The target is a META domain-containing protein from Mangrovibacterium.

Target sequence: MKNRITKRFKLIIFLVAMLVSASCQKTEGPTEQIFQSWEVTGFVSIESITYAKSDDTPIILTLDAGNTYSLQLNTNSCGGDLLKISGLSIQFDRPTCTEACCDSPFAERVVELLPSVSMYKVEDNTLRLSITDWGFIECELVEN

Starting binder sequence: ESPNERYRRLFIEFSRLLEQVKDERQREEFFELYYAFARRYAKGGFGSPEEEEEFLRRLEELVERLARYVAQ

Computed backbone of the complex, before any changes:
Amino acid sequence: MKNRITKRFKLIIFLVAMLVSASCQKTEGPTEQIFQSWEVTGFVSIESITYAKSDDTPIILTLDAGNTYSLQLNTNSCGGDLLKISGLSIQFDRPTCTEACCDSPFAERVVELLPSVSMYKVEDNTLRLSITDWGFIECELVEN
Amino acid sequence: ESPNERYRRLFIEFSRLLEQVKDERQREEFFELYYAFARRYAKGGFGSPEEEEEFLRRLEELVERLARYVAQ
Repeated sequence: MKNRITKRFKLIIFLVAMLVSASCQKTEGPTEQIFQSWEVTGFVSIESITYAKSDDTPIILTLDAGNTYSLQLNTNSCGGDLLKISGLSIQFDRPTCTEACCDSPFAERVVELLPSVSMYKVEDNTLRLSITDWGFIECELVEN
Repeated sequence: ESPNERYRRLFIEFSRLLEQVKDERQREEFFELYYAFARRYAKGGFGSPEEEEEFLRRLEELVERLARYVAQ
């Protein structure tokens, strides 16, 4: 009869472990949450006013778990590789873009800044991309 | 050194030190402080030179605290 008692105890431990695992499904890991589409909304830097977003065209940065990214601008589309992504670190390879006229000054500045990004933080519906010696690119989650 | 030059120097130093923090939780905590200072500065509108100096002094203290943390 001792084997029946130990089996019930093991079932209780297993069920508790499953509950703990379900509680850990709330994603605090930054890497998984980043692989979504993000609208680039602005900058946090001394340049924010010079390159303020002045039109309603969404600028969309999409990060793929296959370590690639795409960037949809006013007219052009860009893409490239994520050379590094871990913890708080991220590195974008230089984007390759289509060559149509014309994207906004804001969109063009995003393209210029992207390879200089070194760190990121995802918090709820926001993505902040940090650029050493300059500031931040601010993004908001695109809801589907 | 102007206030803007001092800010830029401290901001560069902070970012460089932050990249050296290995513990992920500590990096996140310093990153949030770094972001808060950057956001306040980008907003501008300090009411006096004394308020701007106090802001820069606090940023300098934070950079020094991070430097000590990284050095240990």

Every structure and every effect on binding described here is computed, not measured in an experiment.

## Trial 1

Q: What is the verdict on L18I, F31M and A42I together: a help, a hindrance or neither for binding?

A: A large predicted hindrance against the reference, meaning the best design so far, here the starting binder. In it, binder L18 rests on target M119, binder F31 on target M119, K121, S130 and F136, and binder A42 on target V44. The variant cannot be placed reliably on the target, and no single change can be blamed.

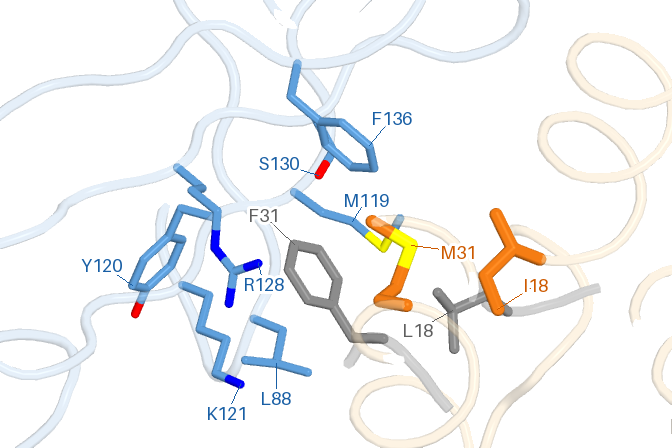
F31M and L18I near target M119, K121 and F136, with old side chains gray, new ones orange and target residues blue. Here and below, any dashes link polar atoms that lie close in one sampled model; only those that persist from model to model count as bonds in the text.

## Trial 2

Q: Does Y35H disrupt the binder's association with the target?

A: Yes, predicted association is weaker. Y35, on the binder's second helix, lies against target R128 and F136 and hydrogen-bonds to target E138. Histidine may be too short to do both jobs, though the variant's placement is uncertain.

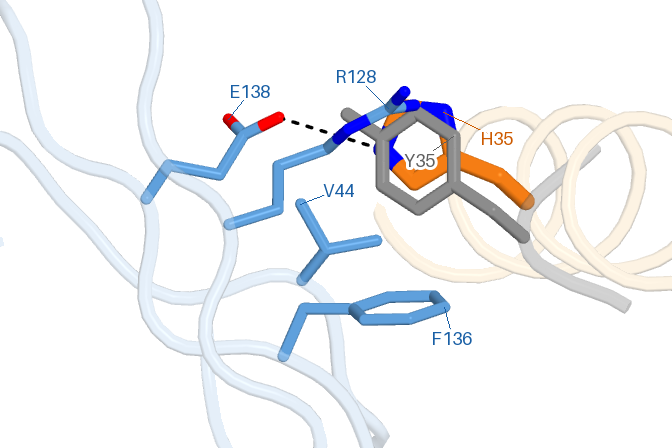
Y35H beside target R128, F136 and E138.

## Trial 3

Q: Do R25E and E32D hurt binding?

A: No, they greatly help predicted binding, and both enter the reference. Binder position 25 makes no lasting target contact in either form. Binder D32 keeps the salt bridge to target K121 but loses the one to target R128, which now hydrogen-bonds to binder Y35. That rearrangement may contribute, but neither change is tested alone.

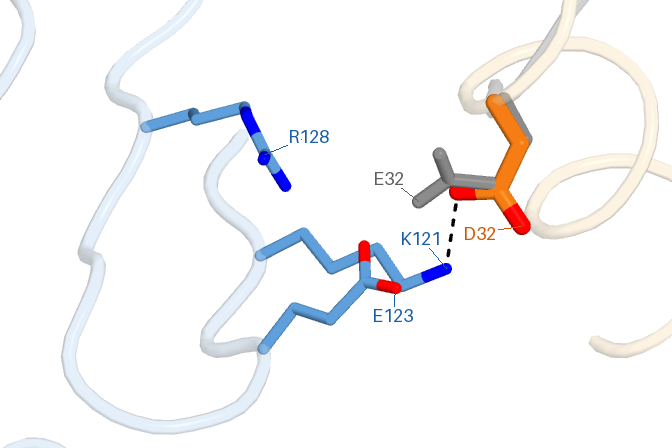
E32D with target K121, E123 and R128.

## Trial 4

Q: Are E28Y and A42H a help, a hindrance or neither?

A: A large hindrance to modelled binding. Binder Y28 touches target L88 and K121, as the glutamate does, and binder H42 adds a hydrogen bond to the backbone of target S45. However, binder Y35 loses its hydrogen bond to target R128, and binder A38 leaves target F136. These losses may outweigh the new contact.

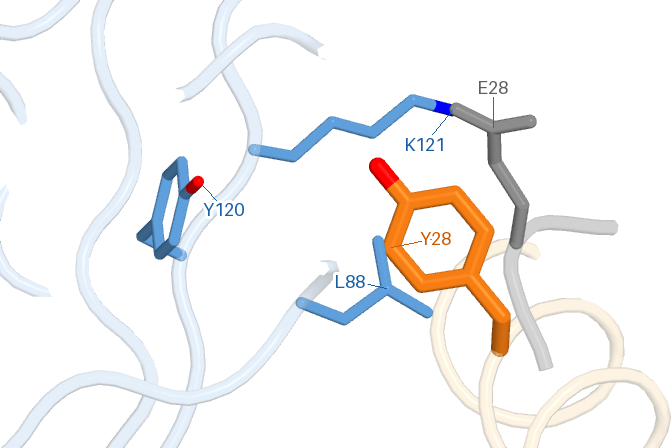
E28Y next to target L88, Y120 and K121.

## Trial 5

Q: Does Y35R disrupt association?

A: Yes, predicted association suffers badly, and no dependable bound structure emerges. Binder Y35 lies against target R128, F136 and E138 and hydrogen-bonds to both charged residues. Arginine could pair with E138, but it removes the aromatic ring and brings a positive charge near R128, probably a poor trade.

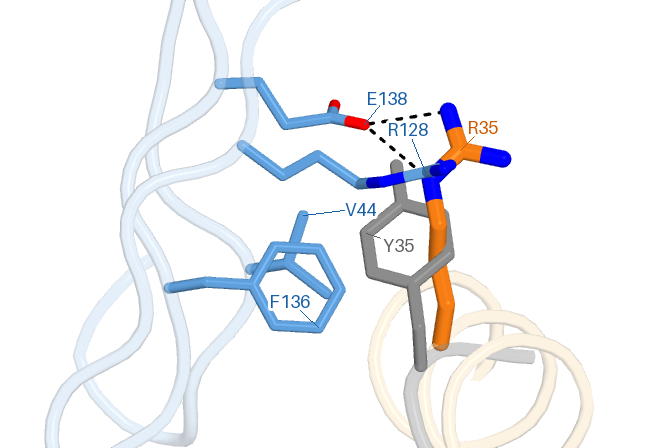
Y35R among target R128, F136 and E138.

## Trial 6

Q: Does R39Q hurt binding?

A: Yes, it hurts predicted binding. Binder R39 grazes target V44 and E138, while glutamine grazes only V44. The salt bridge from binder R16 to target D133 also disappears. A positive charge near E138 may be useful even with little direct contact.

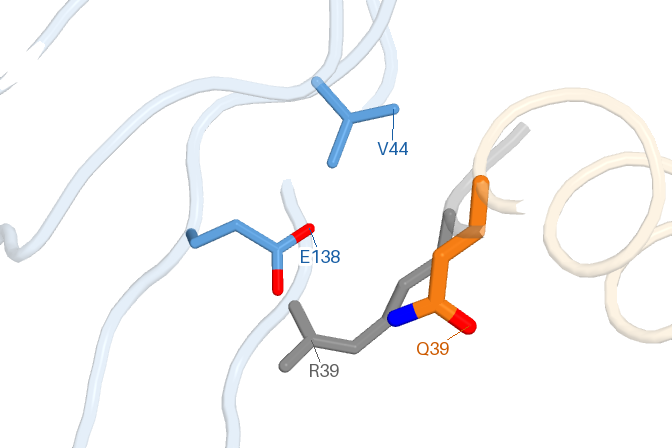
R39Q near target V44 and E138.

## Trial 7

Q: What is the verdict on R8K with D32L: help, hindrance or neither?

A: A large predicted hindrance, with no trustworthy pose. In the reference, binder R8 leans on target I46 and binder D32 pairs with target K121. Lysine preserves the charge at position 8, but leucine cannot form a salt bridge, making it the likelier, though unproven, cause.

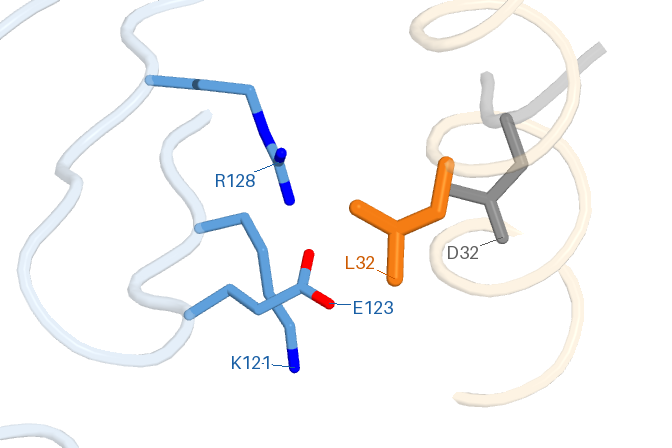
D32L beside target K121, E123 and R128.

## Trial 8

Q: Do I12V, R39Y and A42L disrupt association?

A: Yes, computed association weakens. Binder V12 still touches target D133, and binder L42 sits against target V44 and S45, more fully than alanine. But binder Y39 no longer reaches target E138, and binder A38 loses target F136. The extra packing apparently does not make up the difference.

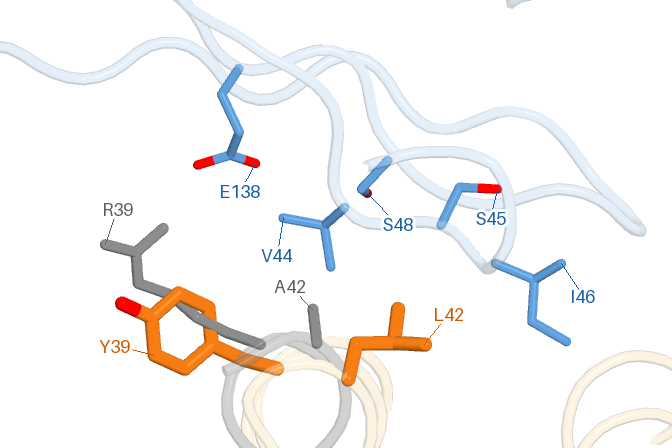
A42L and R39Y with target V44, S45 and E138.

## Trial 9

Q: Do R8L and E19H hurt binding?

A: Yes, predicted binding drops sharply. On the binder's first helix, R8 touches target I46 and E19 hydrogen-bonds to target S118 and T132. A carboxylate suits those two hydroxyl-bearing residues, and histidine may fail to span them, but the variant's contacts are too uncertain to tell.

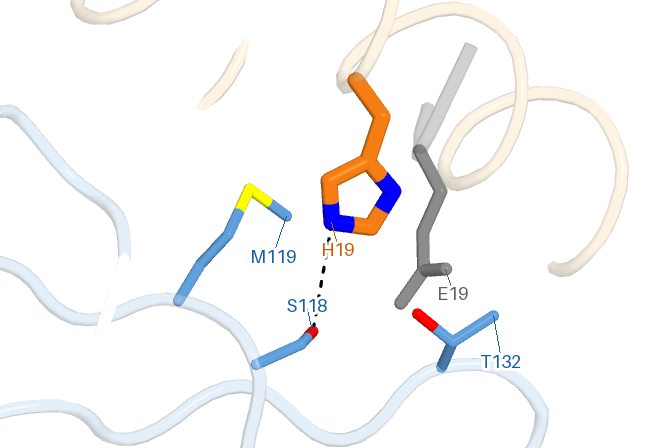
E19H near target S118, M119 and T132.

## Trial 10

Q: Is L18Y a help, a hindrance or neither?

A: A large hindrance in the prediction, which finds no reliable bound arrangement. Binder L18 makes a hydrophobic contact with target M119. Tyrosine is bulkier and has a polar tip, so it plausibly fits that space poorly.

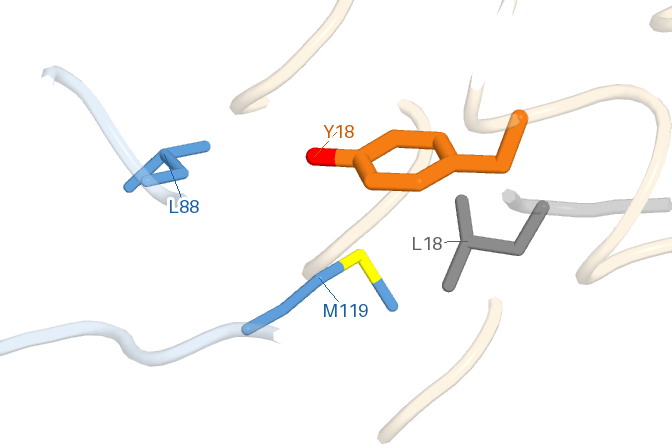
L18Y beside target L88 and M119.

## Trial 11

Q: Do E24H, F31A and R39K disrupt association?

A: Yes, predicted association is severely disrupted, and the pose is uncertain. Binder E24 and R39 only brush the target, whereas binder F31 nestles among target Y120, K121, S130 and F136. Removing its ring probably leaves a gap, although that change is not isolated.

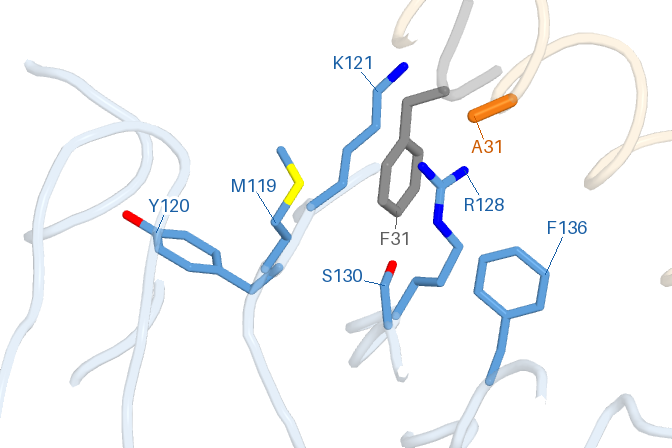
F31A among target Y120, K121, S130 and F136.

## Trial 12

Q: Do E24L, R27K and A42Q hurt binding?

A: No, they help predicted binding greatly, and all three join the reference. Binder L24 settles against target G87, binder K27 reaches target M119 as well as L88, and binder Q42 lies on target V44 while hydrogen-bonding to the backbone of target F43. Binder Y35 loses its hydrogen bond to target R128. Closer contact at both ends of the second helix may explain the gain, but the credit cannot be divided.

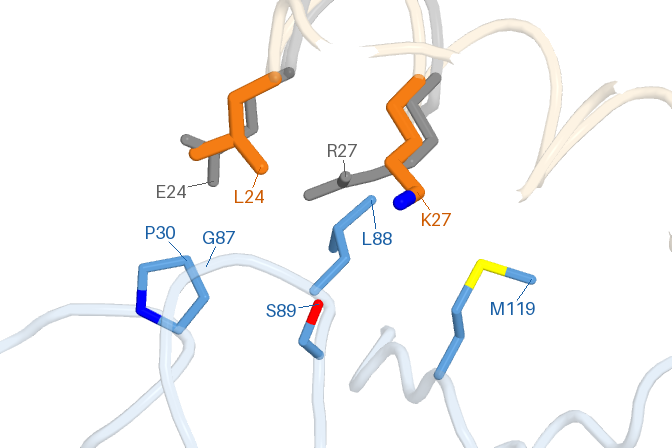
R27K and E24L near target G87, L88 and M119.

## Trial 13

Q: What is the verdict on A38E: help, hindrance or neither?

A: A large hindrance to computed binding. Glutamate keeps the alanine's contact with target F136 and adds target V44, and binder Q42 gains target S45. Yet binder R8 and F11 both lose target I46, and binder D32 no longer packs against target K121. The larger, charged side chain seems to shift the binder on this hydrophobic patch.

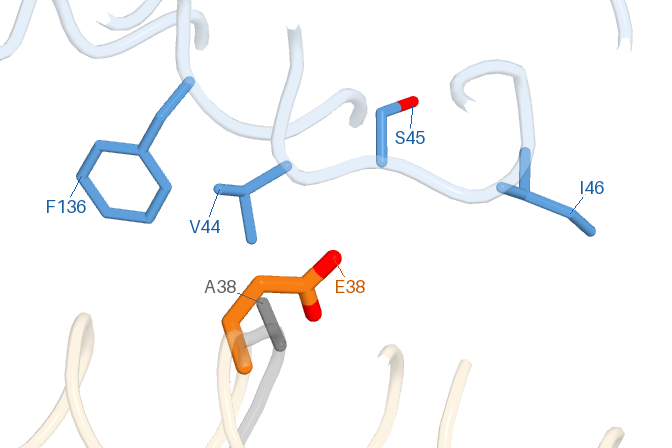
A38E with target V44, I46 and F136.

## Trial 14

Q: Do R8E, L18A and A38E disrupt association?

A: Yes, modelled association is far weaker, with no credible placement. Binder R8, which touches target I46, has its charge reversed, and binder L18 loses most of the side chain that meets target M119. A38E, beside target F136, is already costly alone, so the cost of the other two is unknown.

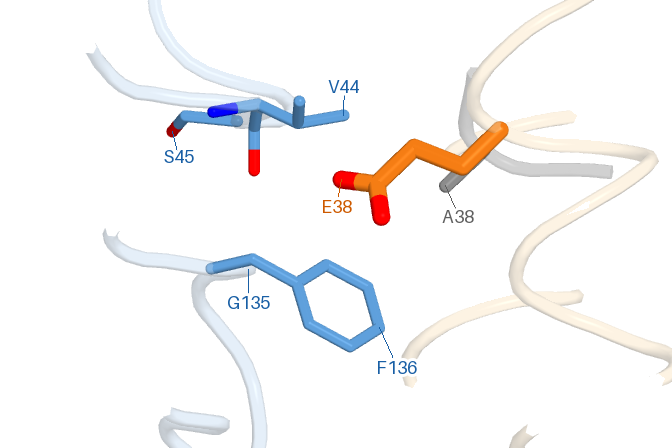
A38E near target V44 and F136, with the variant laid onto the earlier design's pose.

## Trial 15

Q: Do R16Q, D32N and R39Q hurt binding?

A: Yes, they hurt predicted binding. Binder R16, D32 and R39 form salt bridges with target D133, K121 and E138, respectively. Binder Q16 and N32 hydrogen-bond to the same partners, while Q39 only skims the surface. Neutral amides appear to be incomplete substitutes for this set of charge pairs.

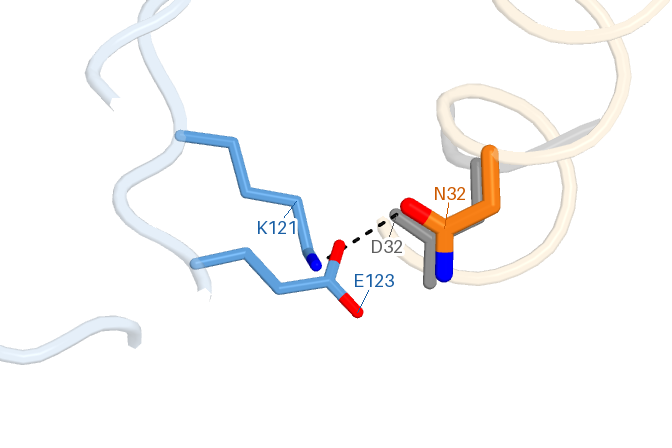
D32N beside target K121 and E123.

## Trial 16

Q: Are K27Q, D32F and Y34E a help, a hindrance or neither?

A: A large predicted hindrance. Binder Q27 retains target L88 and M119, and binder E34 retains target F136, but binder F32 loses target K121 entirely. Binder F11 also leaves target I46, and binder S15 loses its hydrogen bond to the backbone of target D133. The missing salt bridge and a new charge beside hydrophobic F136 may both matter.

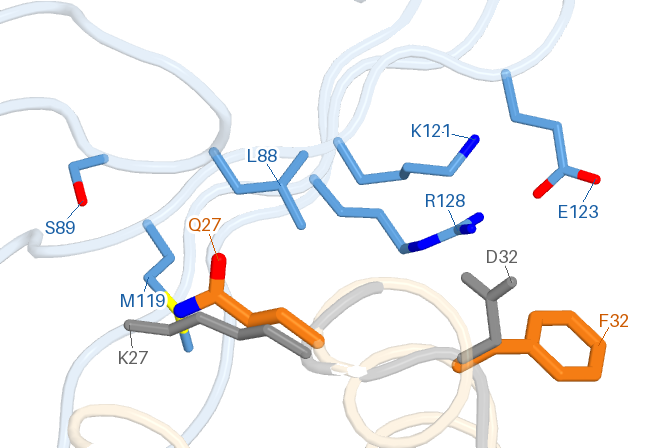
K27Q and D32F with target L88, M119, K121 and E123.

## Trial 17

Q: Do F11K, L24M and Y34Q disrupt association?

A: No, predicted association is about the same, and the reference stays. Binder position 11 trades packing against target I46 and G135 for a hydrogen bond to the backbone of target W134. Binder M24 adds target L88, and binder Q34 stays on target F136. Elsewhere, binder D32 and R39 gain target R128 and V44, respectively, while binder S15 and E19 lose hydrogen bonds to target D133 and S118. The gains and losses may cancel.

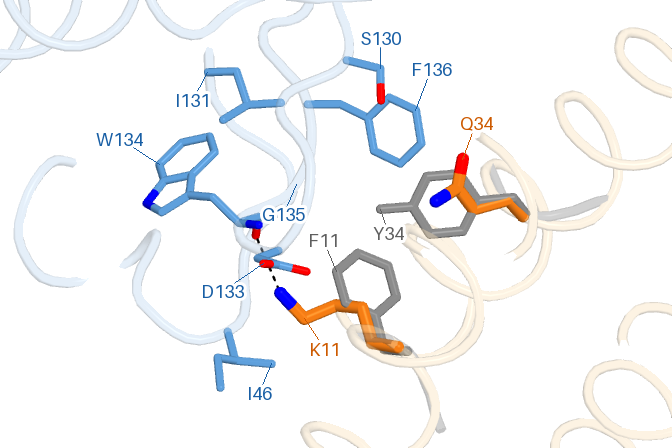
F11K and Y34Q near target I46, W134, G135 and F136.

## Trial 18

Q: Does Y34L hurt binding?

A: No, it helps predicted binding and enters the reference. Leucine rests on target F136 just as tyrosine does, and binder R39 gains contact with target V44. A compact hydrophobic side chain may let the helix sit better, though the contacts only partly explain the improvement.

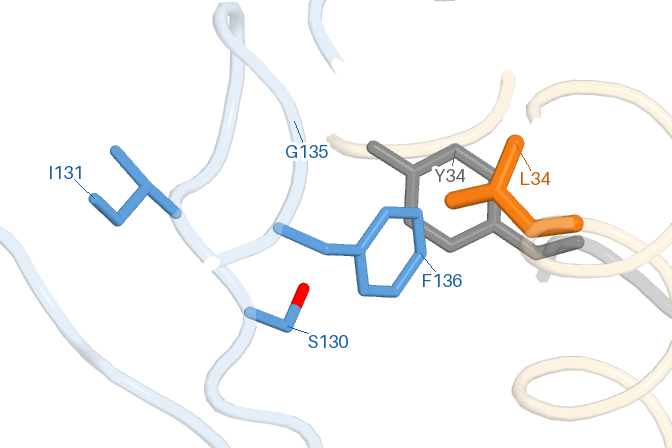
Y34L beside target G135 and F136.

## Trial 19

Q: What is the verdict on F11Y, D32E and R39Q: help, hindrance or neither?

A: Neither, really: predicted binding is about level, and the reference stays. Binder Y11 keeps the ring's contacts with target I46, W134, G135 and F136, and binder E32 keeps the salt bridge to target K121. Binder Q39 gives up the bridge to target E138. Since R39Q alone is unfavorable in trial 6, the other changes or the newer reference may absorb its cost.

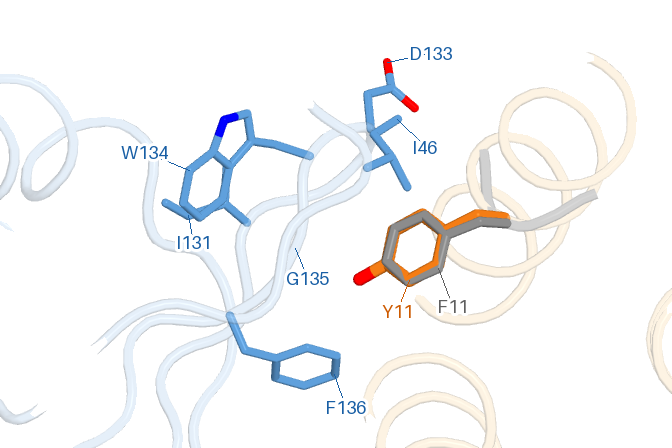
F11Y among target I46, W134, G135 and F136.

## The best design

The best design comes from trial 18 and carries E24L, R25E, R27K, E32D, Y34L and A42Q. It is predicted to bind far better than the starting binder, and its interface is modelled with confidence.

Final binder sequence: ESPNERYRRLFIEFSRLLEQVKDLEQKEEFFDLLYAFARRYQKGGFGSPEEEEEFLRRLEELVERLARYVAQ

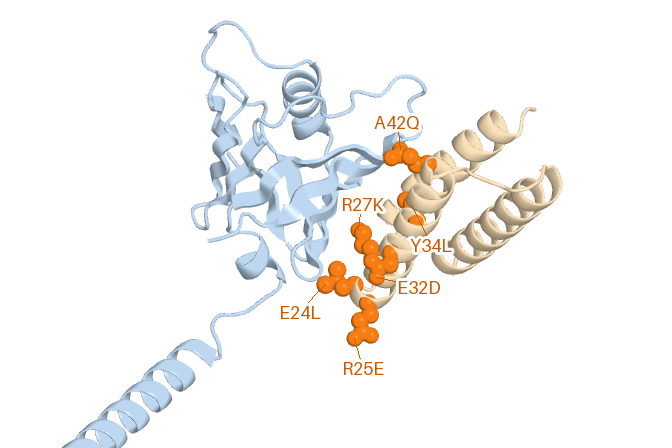
The whole final complex, with the target pale blue, the binder pale orange and side chains that differ from the start as orange spheres.

## What this target wants from a binder

The predictions favor a hydrophobic center over target M119 and F136, built from binder L18, F31, L34, Y35 and A38. Single changes give the firmest evidence: leucine beats tyrosine at both 18 and 34, tyrosine beats histidine and arginine at 35, and small alanine beats glutamate at 38. The case for an aromatic ring at 31 rests on its broad contacts and on combined changes.

Around that center, the predictions favor complementary charges: binder R16 opposite target D133, binder R39 opposite target E138, and acids at binder 28 and 32 opposite target K121. Either aspartate or glutamate can serve at 32. Binder S15 and E19 supply hydrogen bonds along the first helix, while binder 11 tolerates tyrosine or lysine in the combinations tried. At the edges, binder L24, K27 and Q42 are favored as a group, with the glutamine bonding to the backbone of target F43 and S45.

The predictions argue against crowding binder positions 18 or 38, removing the rings at 31 or 35, placing a hydrophobic residue at 32, or neutralizing several salt bridges at once. A larger side chain that gains a local contact can still weaken predicted binding when contacts elsewhere are lost.